# Reading a nanobody interface on a citrate lyase acyl carrier protein

Our target was the acyl carrier protein of citrate lyase from Vibrio, or possibly one domain of it.

Target sequence: MEILQRSYAGTLESSDVLVEVSPASSCSIDVEIISSVEKQFEPAIRNVIMSTLEEMGVSAVRLSVNDKGALDCVIRARVQAAIMRAAKGNHCHQLVWGAI

The binder was a nanobody, with the starting sequence: QVQLQESGGGLVQAGGSLRLSCAASGGTDSINIMGWFRQAPGKEREFVAASSKRFDKTYYADSVRGRFTISRDNAKNTVYLEMNSLKPEDTAVYYCAAIASRIYGVLYSESYDFWGQGTQVTVSS

The predicted pose of the binder on its target:
């Protein structure tokens, strides 16, 4: 899956996460995590993000994740939504339900 | 090898201002973020501010928002922490730190690969 434009999903409200996706400047995965639960939970947040990127077949992306205490499933959903918007532009209805 | 050199610490009266500098050298093209942590006696090291080069963003701890400003000079590979309206609670050793990894937590001190030796900031009442 190729990232074609900047997009975002989510909010900075309590228990939510704001995800910003943009094209990578190189063939790399760049992930910047800002989390209010940083100490013992940062590795778990990193793992949810990285597994989501792998499942979606993303090999080059710039991802900013600003977490205000979101559950793992919310992080996953926001990352998926931001990637789909960045890869498709205006053609979201072409997505197969459950494929994401 | 990346090296970080801090300067600008000192003694200042409450309400005063101070500007810290951190110059990076040795392989600086790999640095993705530079920032500041602080440690008061008997307390854990805590995040203060960071400037992300790759994402072109700045981050601040809630305790310093509106009073501290982080900025950078790309030509000198230097970041600055301008500290205004200083309080006695800001008294600490301030450490410059940098991340070379591409996947990291900004607030998570274990993500930071390189550390300066620290500079003392003392705010008197």

Both chains are numbered sequentially, with no antibody scheme. The site centered on a target strand running from Ser28 to Ile34, flanked by strand residues Glu20 and Arg62 to Ser64, and by a helix bearing Lys39, Glu42, Arg46 and Met50. The nanobody's CDR3 paired with the central strand and reached the helix, while CDR2 lay across the sheet.

All structures here were computed, and every verdict on binding came from a prediction about the interface, not a measurement.

## 1. R102F

We began in CDR3, where Arg102 formed a salt bridge with the target's Asp30 and hydrogen bonds with its Ser28 and Val31 backbone. Replacing it with phenylalanine was predicted to be very harmful. The mutant had no reliable pose, plausibly because an uncharged ring could offer nothing to the acid or the hydroxyl.

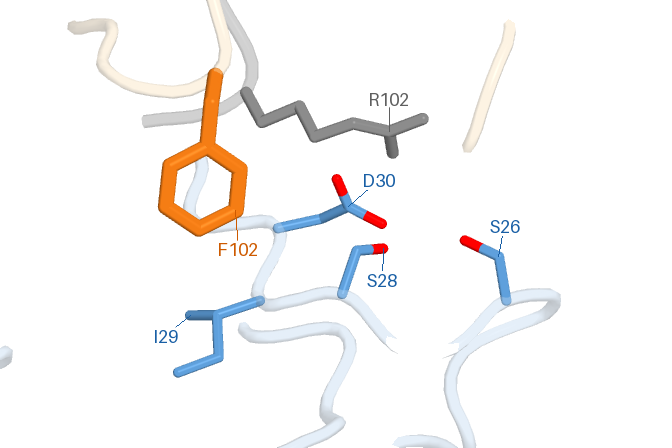
R102F overlaid on the earlier pose, with the old side chain gray, the new one orange, and target residues, including Ser28 and Asp30, blue. Only one of the repeated predictions is pictured each time, with dashes for its possible hydrogen bonds; the description keeps to bonds found in a majority of the models.

## 2. F55Y

Phe55, in CDR2, rested on the target's Asp30, Glu32, Arg62, Leu63 and Ser64. Tyrosine added just a hydroxyl, and the mutant ranked far lower. The nanobody was modelled in a different pose, with Tyr55 against the target's Asn47, Met50, Ser51 and Glu54. Perhaps the original niche had no room for the extra oxygen.

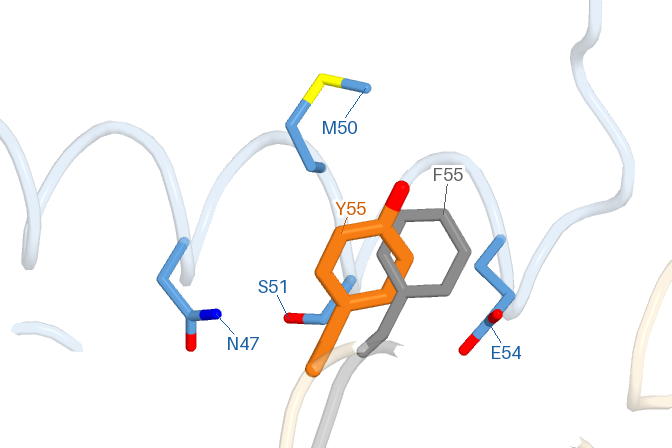
F55Y near target Asn47, Met50, Ser51 and Glu54, with the old binder overlaid on the new pose.

## 3. Y104E

Tyr104, in CDR3, paired its backbone with the target's Val31 and Ile33, and both leaned on and hydrogen-bonded to its Glu32. With glutamate there, predicted binding was sharply reduced, and no trustworthy pose emerged. The edit removed the ring and put an acid near the target's Glu32 and Glu42, and either could have hurt.

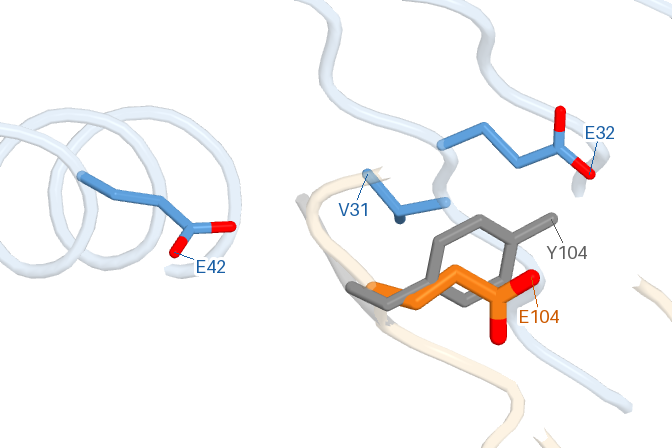
Y104E with target Val31, Glu32 and Glu42.

## 4. F55V

Here the Phe55 ring, spanning the target's sheet from Asp30 to Ser64, gave way to valine. This was predicted to impair binding severely, and the mutant could not be placed with confidence. Valine is hydrophobic too, but was probably too short to cover that surface.

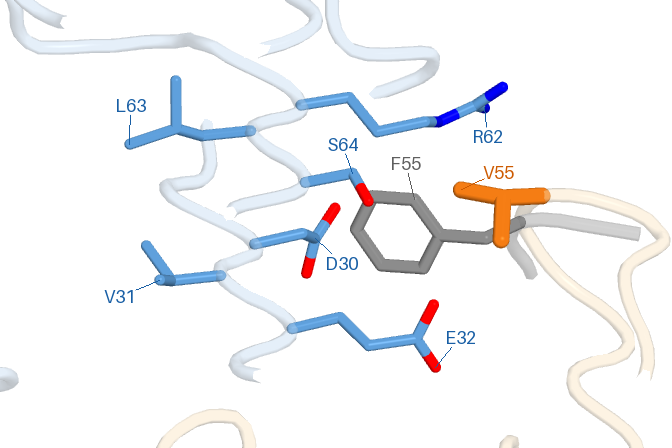
F55V overlaid on the earlier pose, with target Asp30 to Glu32 and Arg62 to Ser64.

## 5. Y59F

Tyr59, in CDR2, lay against the target's Glu32 and Ile34 and hydrogen-bonded to Glu32. Removing its hydroxyl gave a mutant that ranked much lower and had no dependable pose. Since the ring remained, the likely loss was that hydrogen bond: a partly covered carboxylate generally needs donors to replace water.

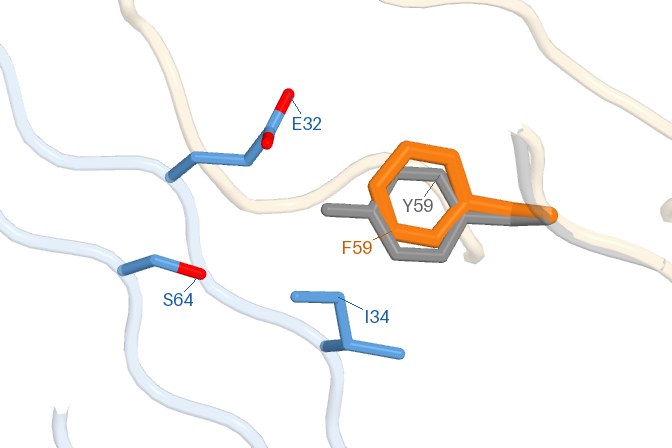
Y59F overlaid on the earlier pose, with target Glu32, Ile34 and Ser64.

## 6. I103T

Ile103, in CDR3, nestled between the target's strand and helix, touching Val31, Arg46 and Met50. Threonine was predicted to be highly harmful, leaving the pose uncertain. It shares isoleucine's branching but is smaller and polar, so it presumably filled this largely greasy pocket poorly.

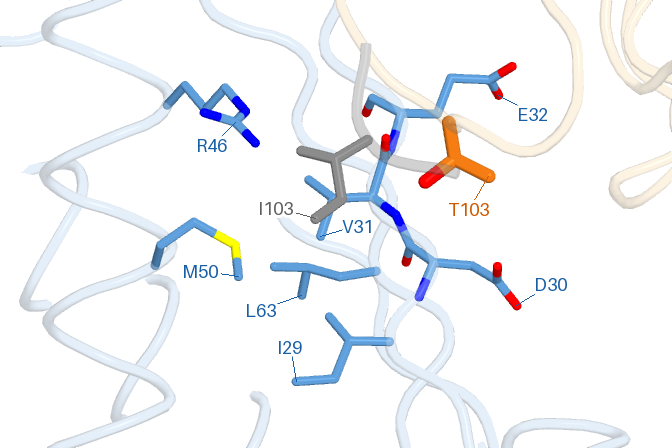
I103T overlaid on the earlier pose, with target residues including Val31, Arg46 and Met50.

## 7. Y108D

Further along CDR3, Tyr108 leaned on Lys39 and Glu42 of the target's helix. With aspartate in its place, predicted binding was essentially unchanged. Yet the new acid sat near the target's Glu42, and the binder's Gly105 lost a backbone hydrogen bond to that residue. The contacts did not explain this tolerance. The starting design remained the current lead.

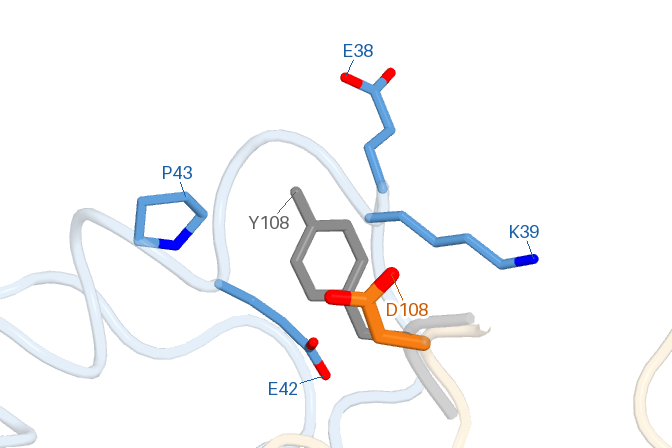
Y108D with target Glu38, Lys39, Glu42 and Pro43.

## 8. K57R

Lys57, in CDR2, only grazed the target's Glu20 and Ser64. Arginine was predicted to improve binding. Arg57 formed a salt bridge with Glu20 and a hydrogen bond with Ser64. The charge was the same, so the gain probably came from the longer reach and broader hydrogen-bonding head of arginine. This mutant became the current lead, and K57R was carried forward.

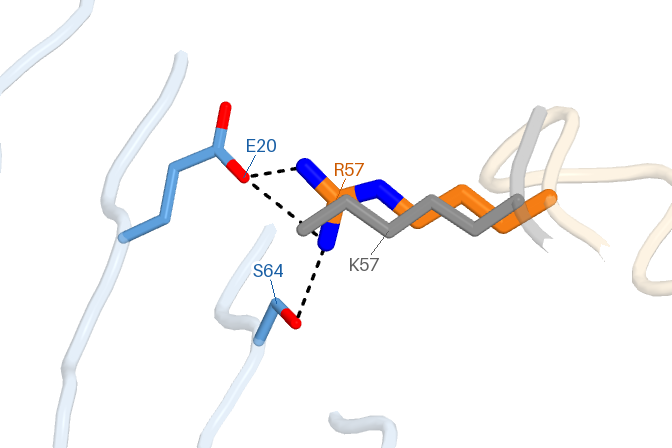
K57R with target Glu20 and Ser64.

## 9. S111D

Ser111, in CDR3, made only glancing contact with the target's Glu42 and Arg46. Changing it to aspartate ranked far below the current lead, with no credible pose. Repulsion from Glu42 or a disturbed loop could have been responsible, but such faint contacts could not settle the matter.

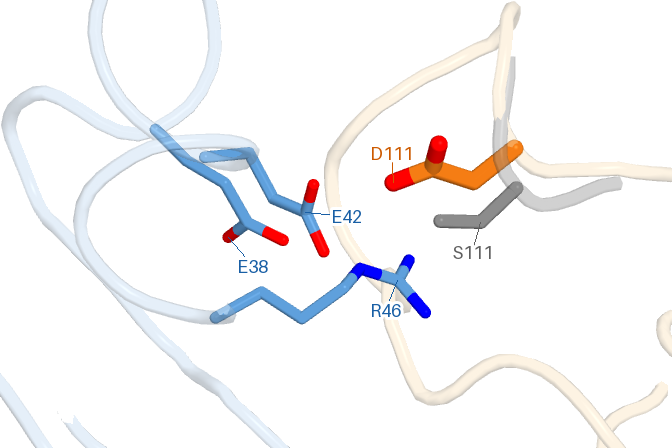
S111D overlaid on the earlier pose, with target Glu38, Glu42 and Arg46.

## 10. Y104R

Now Tyr104, which paired with the target's strand and covered its Glu32, became arginine. Predicted binding was greatly reduced. The backbone pairing survived, but Arg104 lost the contacts with Glu32 and lay near the target's positive Arg46. The binder's Asn32 and Ile33 picked up Glu32, while its Tyr59 stopped packing there. With both charges faring badly, the position seemed to need a neutral aromatic side chain.

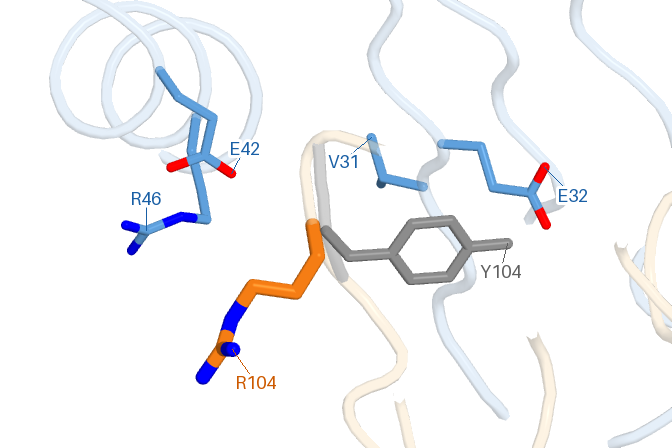
Y104R with target Val31, Glu32, Glu42 and Arg46.

## 11. R54S

Arg54, in CDR2, lay against the target's Asp30 and formed a salt bridge with it. Shortening it to serine was predicted to be harmless, though no advance on the current lead. Ser54 gave up those contacts and made a backbone hydrogen bond with the target's Arg62. The bridge may have been dispensable because the binder's Arg102 already paired with Asp30.

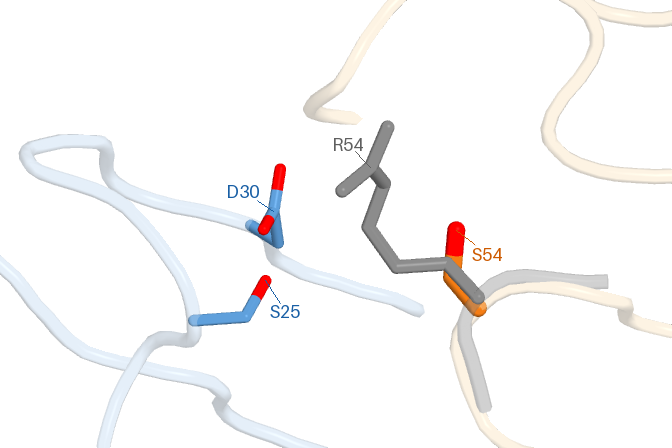
R54S with target Ser25 and Asp30.

## 12. G105S

In the current lead, Gly105 of CDR3 merely brushed the target's Ile33, Glu38 and Glu42. The serine mutant ranked higher. Ser105 packed against Glu42 and hydrogen-bonded to it, suggesting that a small polar side chain filled a gap beside the helix. It may also have steadied the loop. The current lead was now K57R/G105S.

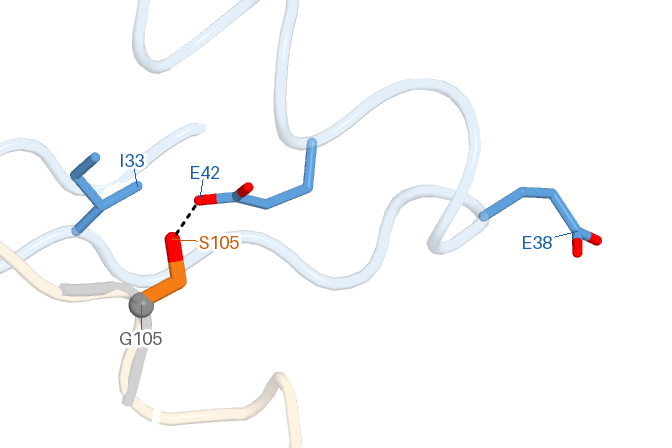
G105S with target Ile33, Glu38 and Glu42.

## 13. F55P

Proline took the place of Phe55 and its broad contact with the target's sheet. The edit was predicted to impair binding badly. Pro55 touched only the target's Arg62, and the binder's Ser52 lost its hydrogen bond to the target's Glu32, although Arg57 gained a salt bridge there. Losing the aromatic face probably mattered, and proline may also have distorted CDR2.

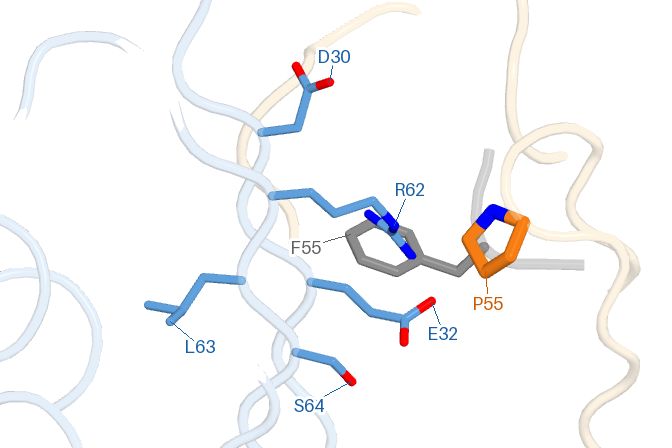
F55P with target Asp30, Glu32 and Arg62 to Ser64.

## 14. R54K

This edit swapped Arg54, salt-bridged to the target's Asp30, for lysine. The mutant ranked about level with the current lead, which we kept. Lys54 still touched Asp30 but formed no bridge, while the binder's Tyr108 gained contact with the target's Val37. As with serine, the bridge appeared optional.

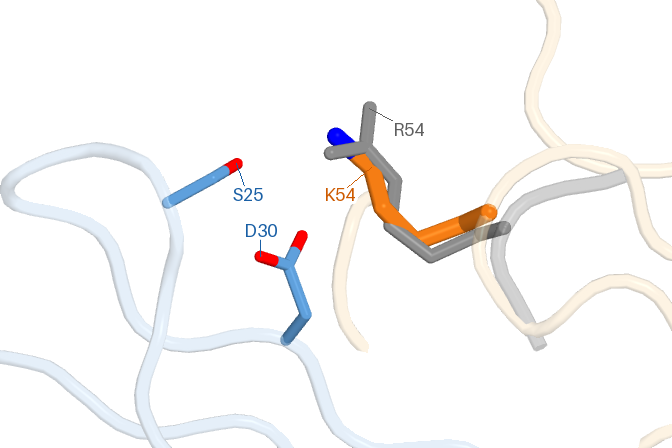
R54K with target Ser25 and Asp30.

## 15. F55H

Histidine offered a different ring where Phe55 met the target's Asp30, Glu32 and Arg62 to Ser64. Predicted binding was reduced, though less than with the other replacements here. His55 held on to Glu32 and Arg62 but let go of the rest. A smaller, more polar ring seemed only a partial substitute.

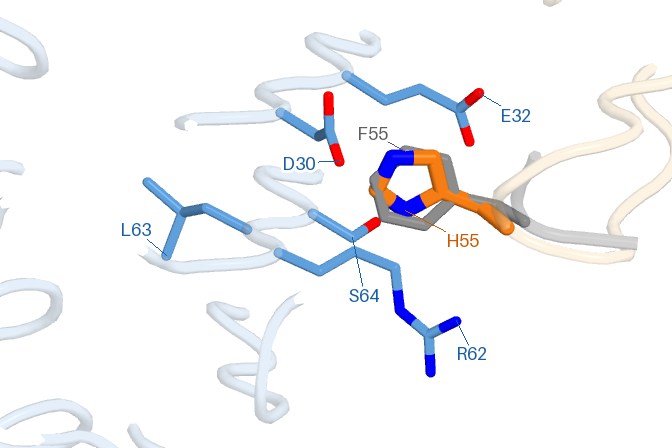
F55H with target Asp30, Glu32 and Arg62 to Ser64.

## 16. I103Y

Ile103, which sat against the target's Val31, Arg46 and Met50 and made a backbone hydrogen bond with Arg46, was enlarged to tyrosine. The mutant ranked lower. Tyr103 kept that packing, added the target's Ile33 and hydrogen-bonded to the Arg46 backbone. However, the binder's Ser105 lost its hold on the target's Glu42, and Arg102 stopped packing on the target's Asp30. The bulky ring likely gained contacts at its neighbors' expense.

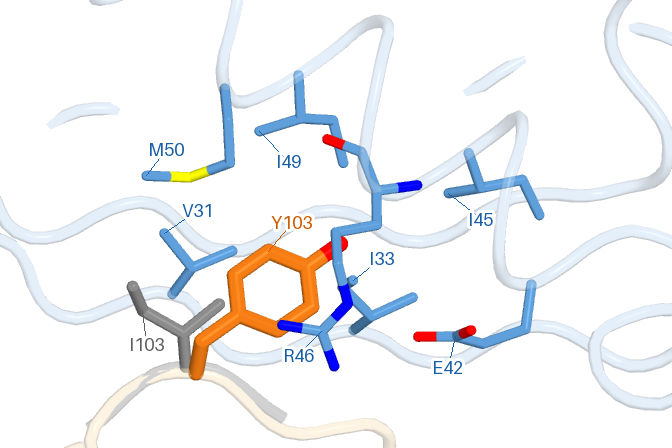
I103Y with target residues including Val31, Ile33, Glu42, Arg46 and Met50.

## What this target wants

The best design was K57R/G105S, which ranked far higher than the start and had a confidently predicted interface.

Final sequence: QVQLQESGGGLVQAGGSLRLSCAASGGTDSINIMGWFRQAPGKEREFVAASSKRFDRTYYADSVRGRFTISRDNAKNTVYLEMNSLKPEDTAVYYCAAIASRIYSVLYSESYDFWGQGTQVTVSS

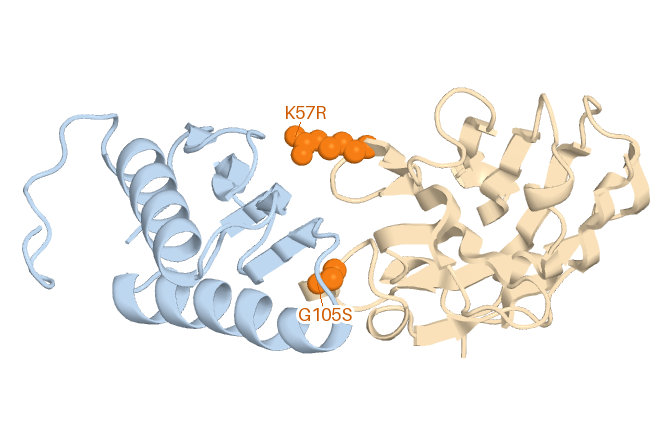
The final complex, with the target pale blue, the binder pale orange and the edited side chains as orange spheres.

The predictions favored a CDR3 paired with the target's central strand and carrying well-matched side chains: Arg102 for the target's Asp30 and Ser28, a medium-sized hydrophobic Ile103 between strand and helix, and Tyr104 over the target's Glu32. In CDR2, they favored the plain ring of Phe55 on the sheet and the hydroxyl of Tyr59 on that same glutamate.

The predicted gains came where the binder had scarcely made contact, with Arg57 reaching the target's Glu20 and Ser64, and the small, polar Ser105 meeting its Glu42. Binder positions 54 and 108 tolerated the replacements tried, despite looking well engaged.

On the binder, the predictions argued against either charge at 104, aspartate at 111, a small polar or bulky residue at 103, and giving up the arginine at 102, the hydroxyl at 59 or the phenylalanine at 55.